A minibinder for a Paenibacillus sigma factor

The binder covers a mostly helical surface on a sigma-70 family RNA polymerase sigma factor from Paenibacillus. Aromatic and aliphatic side chains line this surface, along with several arginines and stretches of loop. The binder has 63 residues and meets the target with two helices.

Target sequence: MQLPITNELLQRLRDGDRESFALLYGATRDQTYRTVYFLLNQKQDTADVVSEVYAELLRCLPGYRAEQSFVFWLNGIAVRQARNWNRKMWRLFRLFERNKSMHREEIEADAADEVLQSESSDELWASVENLPFKLKAVIVLRYYQNCSLEEIAGILQIPVGTVKSRHHLALKKLRLHVRQSPFAKEDSIHAER

Starting binder sequence: MTEKERINKLPILIVLNIYEDIVESALDAAKKNGKDSKEKVEFYKKLLEKIKKQKEKIYKELE

A model of the two together, with the target as the first chain:
């Protein structure tokens, strides 16, 4: 079920109506929480970042224009707050470890090493989790929120060509685990005599 | 169902959506490739049906 975000609800929110905020929060919190959860490096911080999303929503609401989908606008705030939080935590991590090298290579998907763990959805999900943030945001919006690439461009405020290239690169990085899909393995078992 | 149980099923949905998109692309490519494509087309159509059934099951559990 979708919450209807009416102009009347939006105007009450602008006026500071607590009951209208409670309705909006109740209708959107689970999706906002899950979007932030999927994007954060530190999953335990999700509730704090969600609080920041709604604080930022209220700060930005006077400037919200009805031409935009409210849900897409909220998703944009969620992505920005998650990115800012990850960068903040990365900067704090660097400060604690500034006498140590922080040139840890990102774990690139090396097909040979990852194949040994067999073809589970957990392995593909781990690869999604390890994507650089800009790629992971496209994957989460595309496959969790079911947004089109054009909608993602609007949410992220970037050209659609950039979204398309990020989508392509993300799938390229993930594709090694797809060859080992559990659905393909089931058919292989049945193909034996 | 608890909210923790719902959150634990969501990675599975994302994974299934990724697989579905990839299989749909493979199906489109197989339709264009001619002679041996009928077996591949039928295989990918059946795989899509399995993915869609799994997604329906999870969506009903999340209601």
């Amino acid at each position: 079920m979708q919450l209807p975000i009416t102009n009347e609800l939006l105007q009450r929110l602008r006026d500071g109506d607590r009951e209208s905020f409670a309705l909006l929060y109740g209708a959107t919190r689970d999706q906002t929480y899950r979007t932030v959860y999927f994007l954060l490096n530190q999953k335990q911080d999700t509730a704090d970042v969600v609080s920041e999303v709604y604080a930022e929503l209220l700060r930005c609401l006077p400037g919200y224009r009805a031409e935009q989908s409210f849900v897409f606008w909220l998703n944009g705030i969620a992505v920005r707050q998650a990115r800012n939080w990850n960068r903040k935590m990365w900067r704090l991590f660097r400060l604690f470890e500034r006498n140590k090298s922080m040139h840890r290579e990102e774990i690139e998907a090396d097909a040979a090493d990852e194949v040994l763990q067999s073809e589970s959805s957990d392995e593909l999900w781990a690869s999604v989790e390890n994507l650089p943030f800009k790629l992971k945001a496209v994957i989460v919006l595309r496959y969790y929120q079911n947004c089109s690439l054009e909608e993602i461009a609007g949410i992220l405020q970037i050209p659609v060509g950039t979204v398309k290239s990020r989508h392509h690169l993300a799938l390229k990085k993930l594709r090694l685990h797809v060859r080992q899909s559990p659905f393909a393995k089931e058919d292989s078992i049945h193909a034996e005599r | 169902m608890t909210e923790k149980e719902r959150i634990n099923k969501l990675p599975i949905l994302i994974v299934l959506n990724i697989y579905e998109d990839i299989v749909e692309s493979a199906l489109d490519a197989a339709k264009k490739n001619g002679k041996d494509s009928k077996e591949k087309v039928e295989f990918y159509k059946k795989l899509l049906e399995k993915i869609k059934k799994q997604k329906e099951k999870i969506y009903k559990e999340l209601e």

All structures and binding outcomes here are computational estimates, and none has been measured. Each step makes one or more mutations in the binder and compares the variant with the parent, the best design up to that point.

Step 1. On the binder's first helix, Leu16 rests against target Phe183, while Asn17 lies against target Tyr143 and hydrogen-bonds to its backbone. Does predicted binding survive L16D and N17D intact?

Result: No, it is predicted to weaken greatly, and the variant cannot be placed reliably on the target. Adjacent negative charges may be costly beside aromatic rings, though this step cannot separate the mutations. The starting design remains the parent.

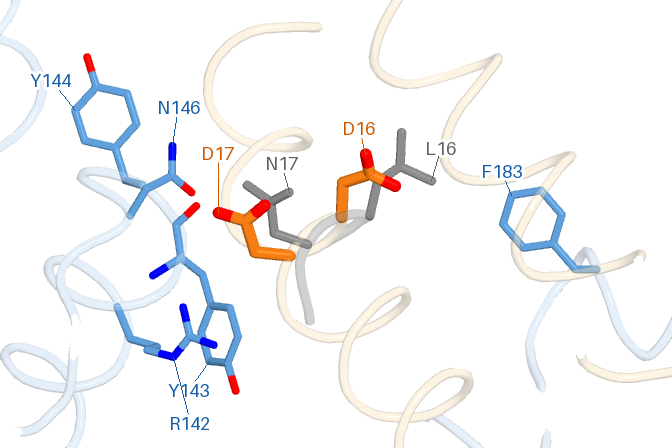
L16D and N17D near target Tyr143 and Phe183, with old side chains in gray, new ones in orange and target residues in blue. Each close-up shows one of several predicted models, with close polar atoms joined by dashes; the text counts only contacts that most of the models share.

Step 2. Binder Asn17 bonds to the backbone of target Tyr143, and Lys50, on the second helix, forms a salt bridge with target Asp187. What is the expected consequence of N17W and K50V for target engagement?

Result: Probably much weaker engagement, with no trustworthy binding position. Tryptophan may be too bulky for the asparagine's site, and valine cannot form a salt bridge. Either could be responsible, and both are dropped.

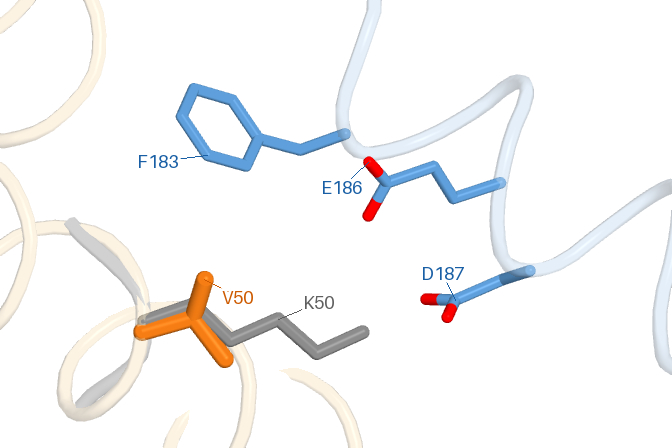
K50V with target Phe183, Glu186 and Asp187.

Step 3. Ala26, on the binder's first helix, has no consistent contact with the target. Does A26D enhance predicted binding?

Result: Yes, it enhances modelled binding, and the variant becomes the parent. Asp26 forms a salt bridge with target Arg175, plausibly putting an unused charge to work. The binder also shifts: its Lys40 meets target Phe183 and takes over from Lys50 in pairing with target Asp187, so the gain may not be purely local.

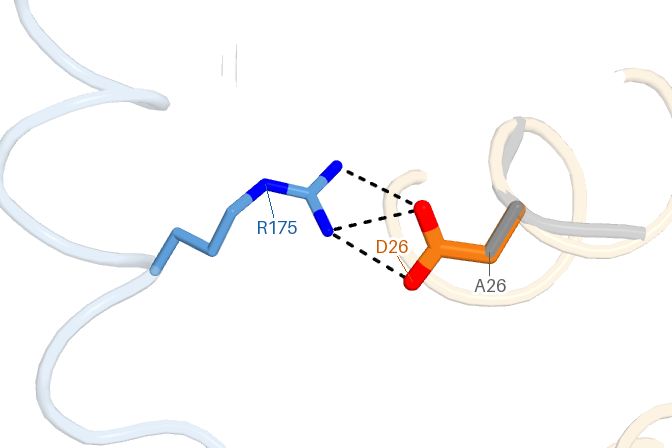
A26D with target Arg175.

Step 4. Binder Leu10 nestles among target Arg34, Phe38 and Tyr144, and binder Ile22 leans on target Arg175. Does modelled binding come through L10N and I22Q intact?

Result: No, it is predicted to weaken sharply. Asn10 finds no lasting partner, Gln22 turns to target Leu171, and the binder moves, breaking the salt bridge from its Glu3 to target Arg34. Polar amides probably replace hydrophobic packing poorly, but their separate costs are unknown. The parent stays.

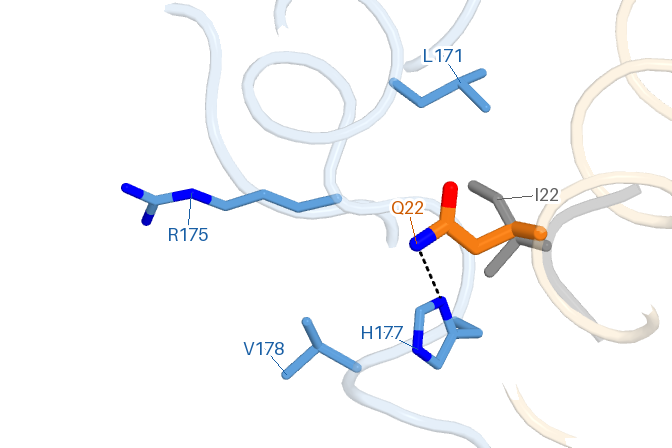
I22Q with target Leu171, Arg175 and Val178.

Step 5. Binder Ile18 contacts target Tyr143 and Leu174, while Phe43, on the second helix, sits on target Ser181 and Pro182. What are I18V and F43T predicted to do to target engagement?

Result: Engagement is probably weaker, so neither is kept. Val18 retains Tyr143 but falls short of Leu174, and Thr43 lies against target Asp187 as the binder shifts. Both side chains shrink, and either may leave its site underfilled.

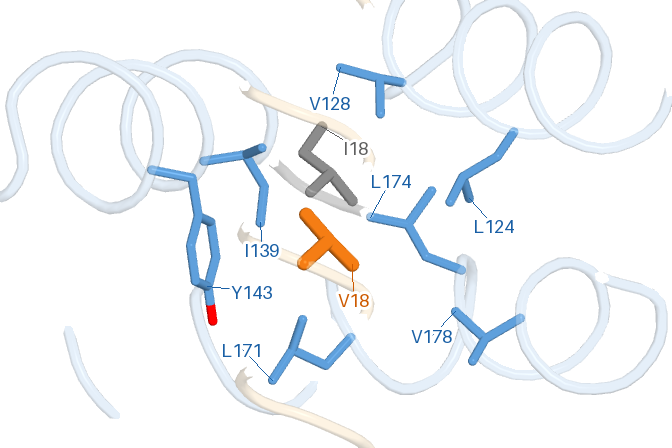
I18V among target Ile139, Tyr143 and Leu174.

Step 6. Near the binder's N-terminus, Glu3 forms a salt bridge with target Arg34 but also lies close to the like-charged target Asp30. Is the E3L variant predicted to bind better?

Result: No, computed binding is greatly reduced, and the mutation is dropped. Leu3 only grazes target Tyr33. Binder Arg6 gains a salt bridge with Asp30, but this apparently cannot make up for losing the pairing with Arg34.

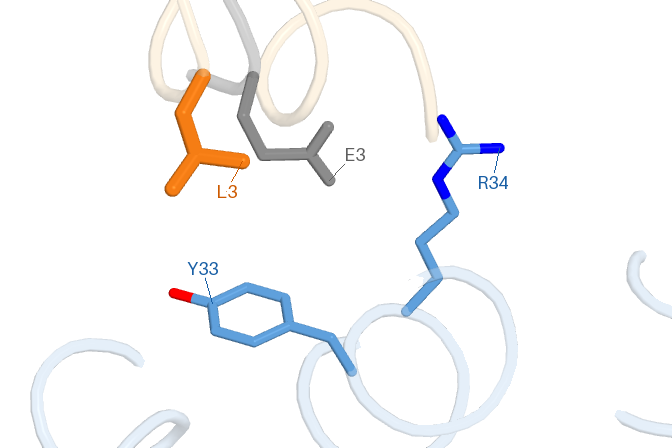
E3L with target Tyr33 and Arg34.

Step 7. Binder Phe43 rests on the target loop at Ser181 and Pro182. Does predicted binding survive F43Y intact?

Result: Yes, and it improves in the model, making this the new parent. Tyr43 keeps both contacts and adds target Phe183. Elsewhere, binder Asp21 gains a salt bridge with target Arg142, while binder Lys40 loses its own with target Asp187. The slightly longer aromatic side chain may cover the loop more fully, although no hydrogen bond from its hydroxyl is evident.

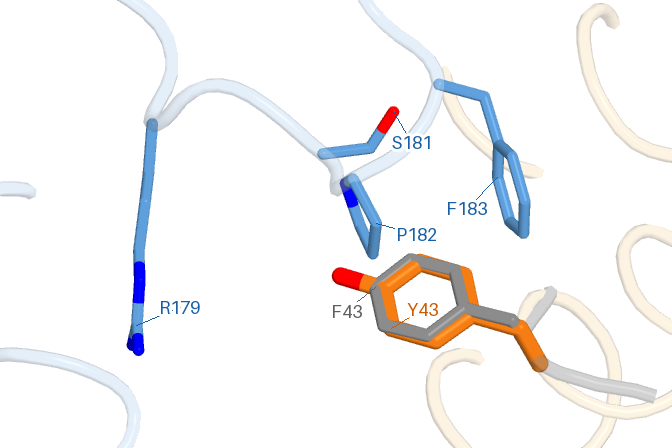
F43Y with target Ser181, Pro182 and Phe183.

Step 8. Binder Ile22 lies against target Arg175, one helical turn from Asp26. What is the expected consequence of I22S for target engagement?

Result: Probably much weaker engagement, and the parent stands. Ser22 merely brushes target Val178. Binder Asp26 loses its salt bridge with Arg175, and binder Ile18 loses touch with target Leu174. Isoleucine's hydrophobic bulk may therefore support neighboring contacts as well as its own.

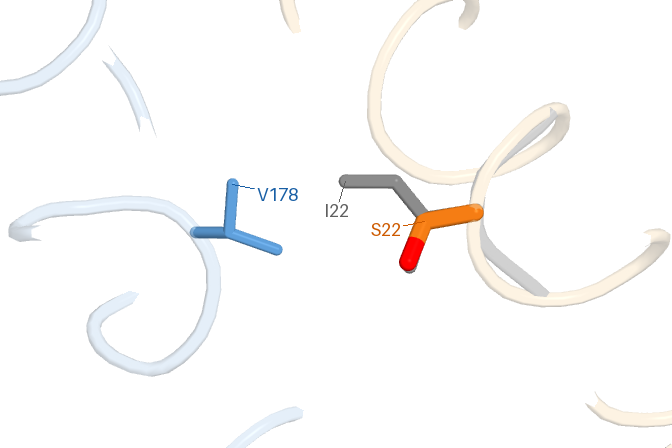
I22S with target Val178.

Step 9. Binder Leu10 occupies the site bounded by target Arg34, Phe38 and Tyr144. Does L10F enhance predicted binding?

Result: No, modelled binding is essentially unaltered, so leucine stays. Phe10 touches the same target residues. The site seems to accept either large hydrophobic side chain, with no clear reward for a ring.

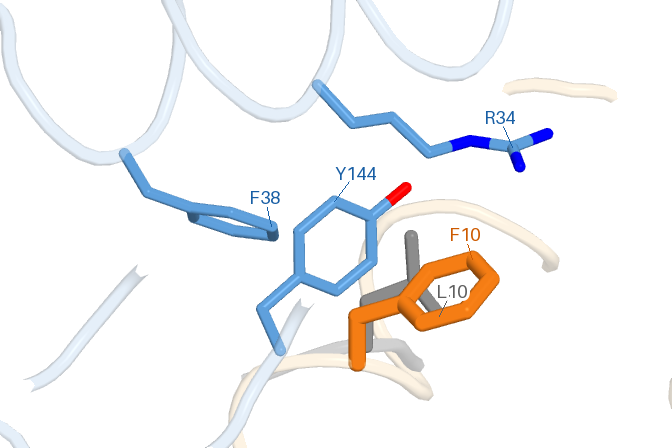
L10F with target Arg34, Phe38 and Tyr144.

Step 10. Binder Asp26 pairs with target Arg175, though it also sits near the negative charge of target Asp187. Does computed binding come through D26A intact?

Result: No, it is predicted to weaken, and Asp26 is retained. Ala26 has no steady partner, the binder shifts, and its Ile22 leaves Arg175 for target Val178. This mirrors step 3 and suggests that the salt bridge outweighs any repulsion from Asp187.

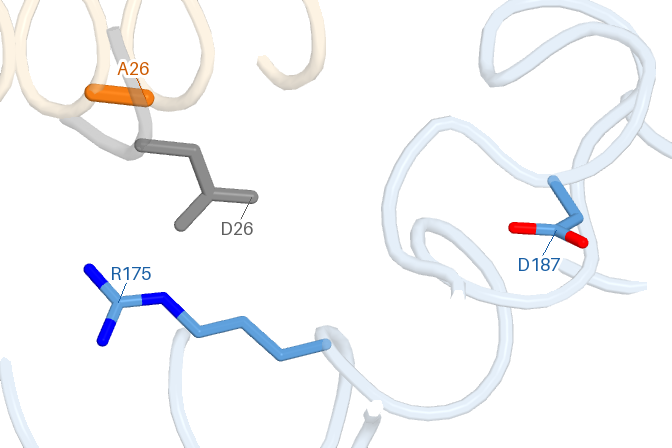
D26A with target Arg175 and Asp187.

Step 11. Binder Ile7 lies on target Tyr33 and Tyr37, and its neighbor Asn8 just skims target Ile107. What are I7T and N8Y predicted to do to target engagement?

Result: Engagement is probably weaker, and the pair is discarded. Thr7 keeps only Tyr37, while Tyr8 makes fuller contact with Ile107. The smaller, more polar threonine may cost more than the tyrosine adds, but neither is tested alone.

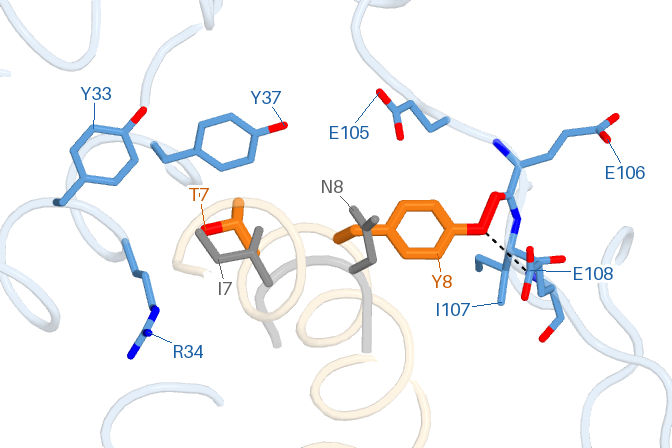
I7T and N8Y with target Tyr33, Tyr37 and Ile107.

Step 12. Binder Asp21 forms a salt bridge with target Arg142 and both touches and hydrogen-bonds to target Tyr143. Is the D21L variant predicted to bind better?

Result: No, computed binding drops steeply, and no dependable complex emerges. Leucine resembles aspartate in shape but offers neither a charge nor a side-chain hydrogen bond, which suggests that polar chemistry matters here. The parent is unchanged.

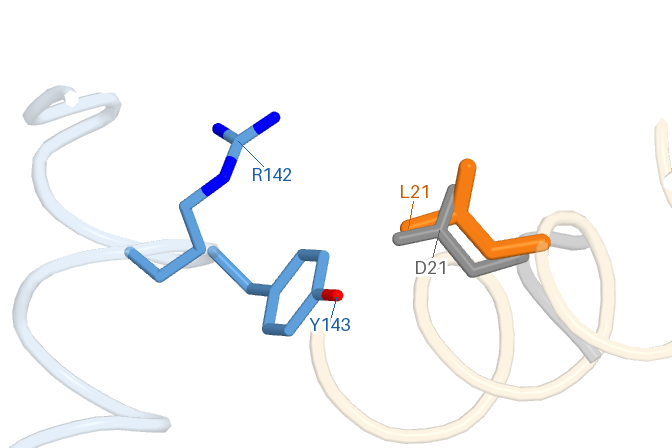
D21L with target Arg142 and Tyr143.

Step 13. Binder Glu3 sits between an attractive partner, target Arg34, and a repulsive one, target Asp30. Does predicted binding survive the charge reversal E3K intact?

Result: No, it weakens in the model, so glutamate stays. Lys3 rests on target Tyr33 but comes near the positive charge of target Arg29. Like leucine, it gives up the Arg34 salt bridge, the likely shared cost. The contacts do not clearly explain why leucine's setback was larger.

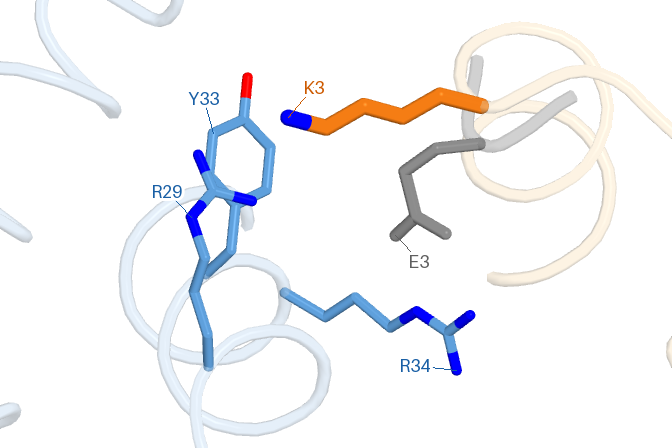
E3K with target Arg29, Tyr33 and Arg34.

Step 14. Binder Asn17 lies against target Tyr143 and hydrogen-bonds to its backbone. What is the expected consequence of N17D alone for target engagement?

Result: Probably much weaker engagement, with no reliable placement of the binder, and Asn17 stays. Aspartate is nearly the same size but lacks the amide that can donate a hydrogen bond, and it brings a charge that is costly to bury. This mutation could by itself account for step 1, leaving the effect of L16D unknown.

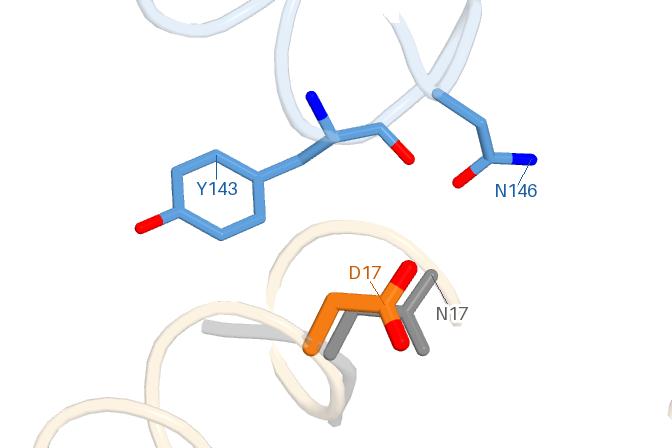
N17D with target Tyr143 and Asn146.

Step 15. Within the binder's first helix, Pro11 contacts target Phe38 and Trp125, and Ser25 only just reaches target Arg175. Do P11I and S25Q together enhance predicted binding?

Result: Yes, they greatly enhance modelled binding, and both enter the parent. Ile11 keeps the same aromatic partners, Gln25 hydrogen-bonds to Arg175, and binder Ile7 trades target Tyr33 for Phe38. Replacing proline may steady the helix and improve packing, while glutamine has more reach than serine. This step cannot divide the credit.

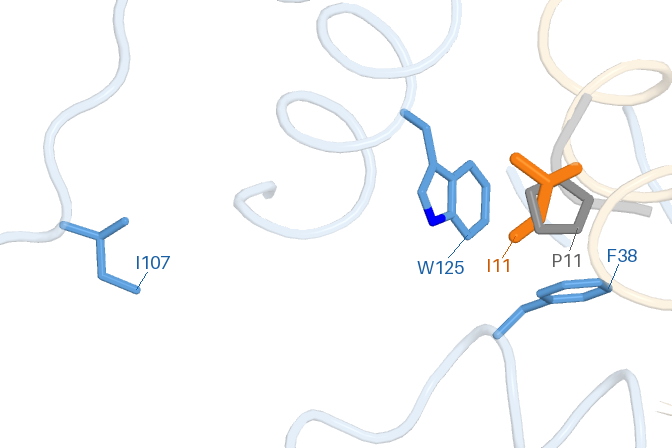
P11I with target Phe38, Ile107 and Trp125.

Step 16. Binder Gln25 hydrogen-bonds to target Arg175. Does modelled binding come through Q25M intact?

Result: Yes, it is predicted to stay about the same, and without a gain the parent keeps Gln25. Met25 settles against target Leu171 instead. The hydrogen bond thus seems dispensable, either because hydrophobic contact replaces it or because this position contributes little.

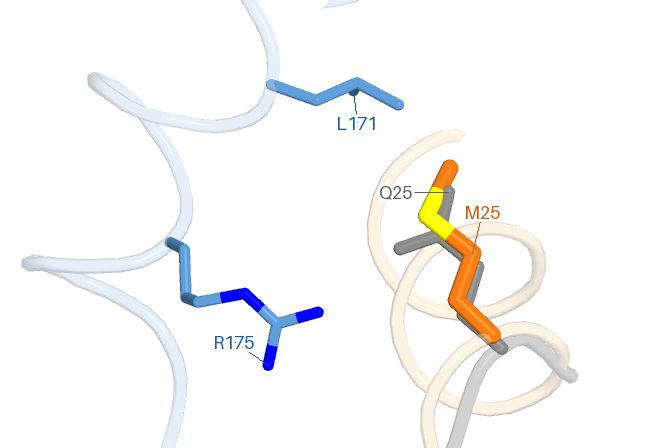
Q25M with target Leu171 and Arg175.

Step 17. Binder Val15 fits against target Ser121, Leu124 and Trp125, and binder Tyr43 covers target Pro182 and Phe183. What are V15P and Y43F predicted to do to target engagement?

Result: Engagement is probably far weaker, and both are dropped. Pro15 loses Ser121, Phe43 only grazes target Asp187, and the binder shifts, pulling its Ile7 and Ile11 off target Phe38. Proline may distort the first helix, but Y43F also undoes an earlier gain, so both could contribute.

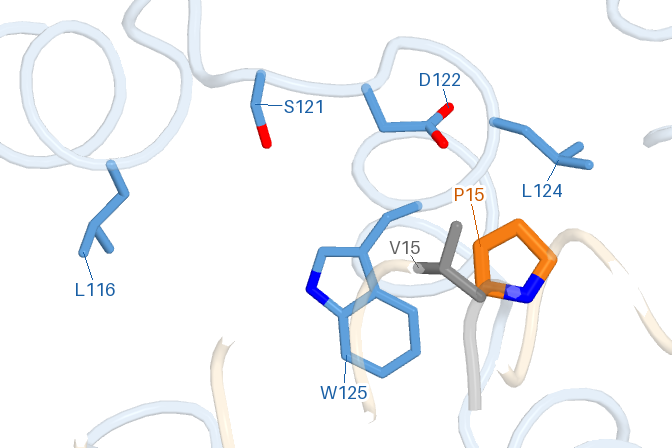
V15P with target Ser121, Leu124 and Trp125.

Step 18. Binder Val15 touches target Ser121, Leu124 and Trp125, while binder Asp26 forms its salt bridge with target Arg175. Is the variant with V15L and D26Q predicted to bind better?

Result: No, computed binding is about the same, and the parent stands. Leu15 keeps valine's partners, while Gln26 makes no lasting contact. Losing the salt bridge appears harmless here, unlike in step 10. Leu15 may compensate, or binder Gln25 may now engage Arg175 well enough.

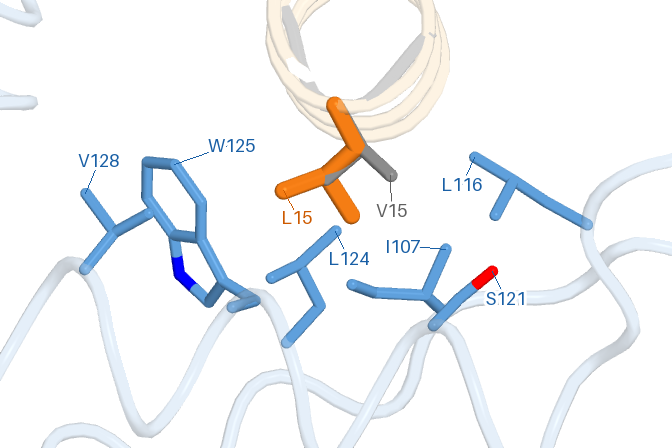
V15L with target Ser121, Leu124 and Trp125.

The best design overall is the one from step 15, carrying P11I, S25Q, A26D and F43Y. It is predicted to bind far better than the starting design, and its interface is modelled with confidence.

Final binder sequence: MTEKERINKLIILIVLNIYEDIVEQDLDAAKKNGKDSKEKVEYYKKLLEKIKKQKEKIYKELE

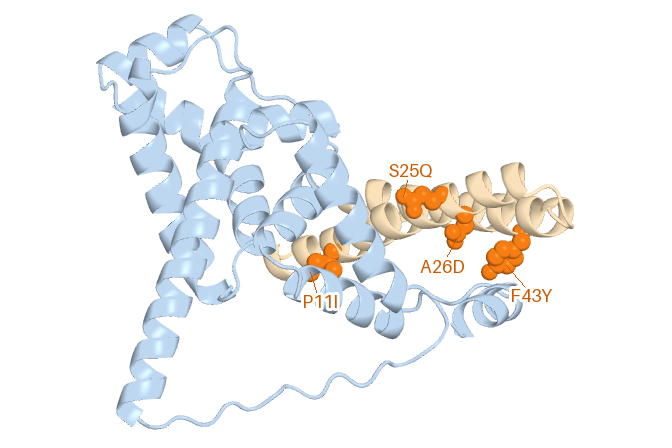
The whole final complex, with the target in pale blue, the binder in pale orange and side chains that differ from the start as orange spheres.

What does this target want from a binder? The predictions favor an unbroken first helix with a hydrophobic face. Binder Ile7, Leu10, Ile11, Ile14 and Val15 cover the target patch around Tyr37, Phe38, Trp125 and Tyr144, and binder Ile18 and Ile22 extend that face to target Leu174 and Arg175. Phenylalanine is tolerated at position 10, as is leucine at 15 alongside D26Q. On the second helix, tyrosine is preferred at 43, against target Pro182 and Phe183.

The predictions also favor precisely placed polar groups on the binder: Glu3 for target Arg34, Asn17 for the backbone of target Tyr143, and Asp21 for hydrogen bonding to that same tyrosine. Aspartate at 26 does better than alanine opposite target Arg175, though its salt bridge is not always needed, and position 25 accepts glutamine or methionine. They argue against removing the acid at 3 or 21, putting one at 17, or placing serine at 22. With less certainty, since these mutations came in pairs, they also disfavor proline at 11 or 15 and smaller or more polar side chains at 7, 10, 18 and 43.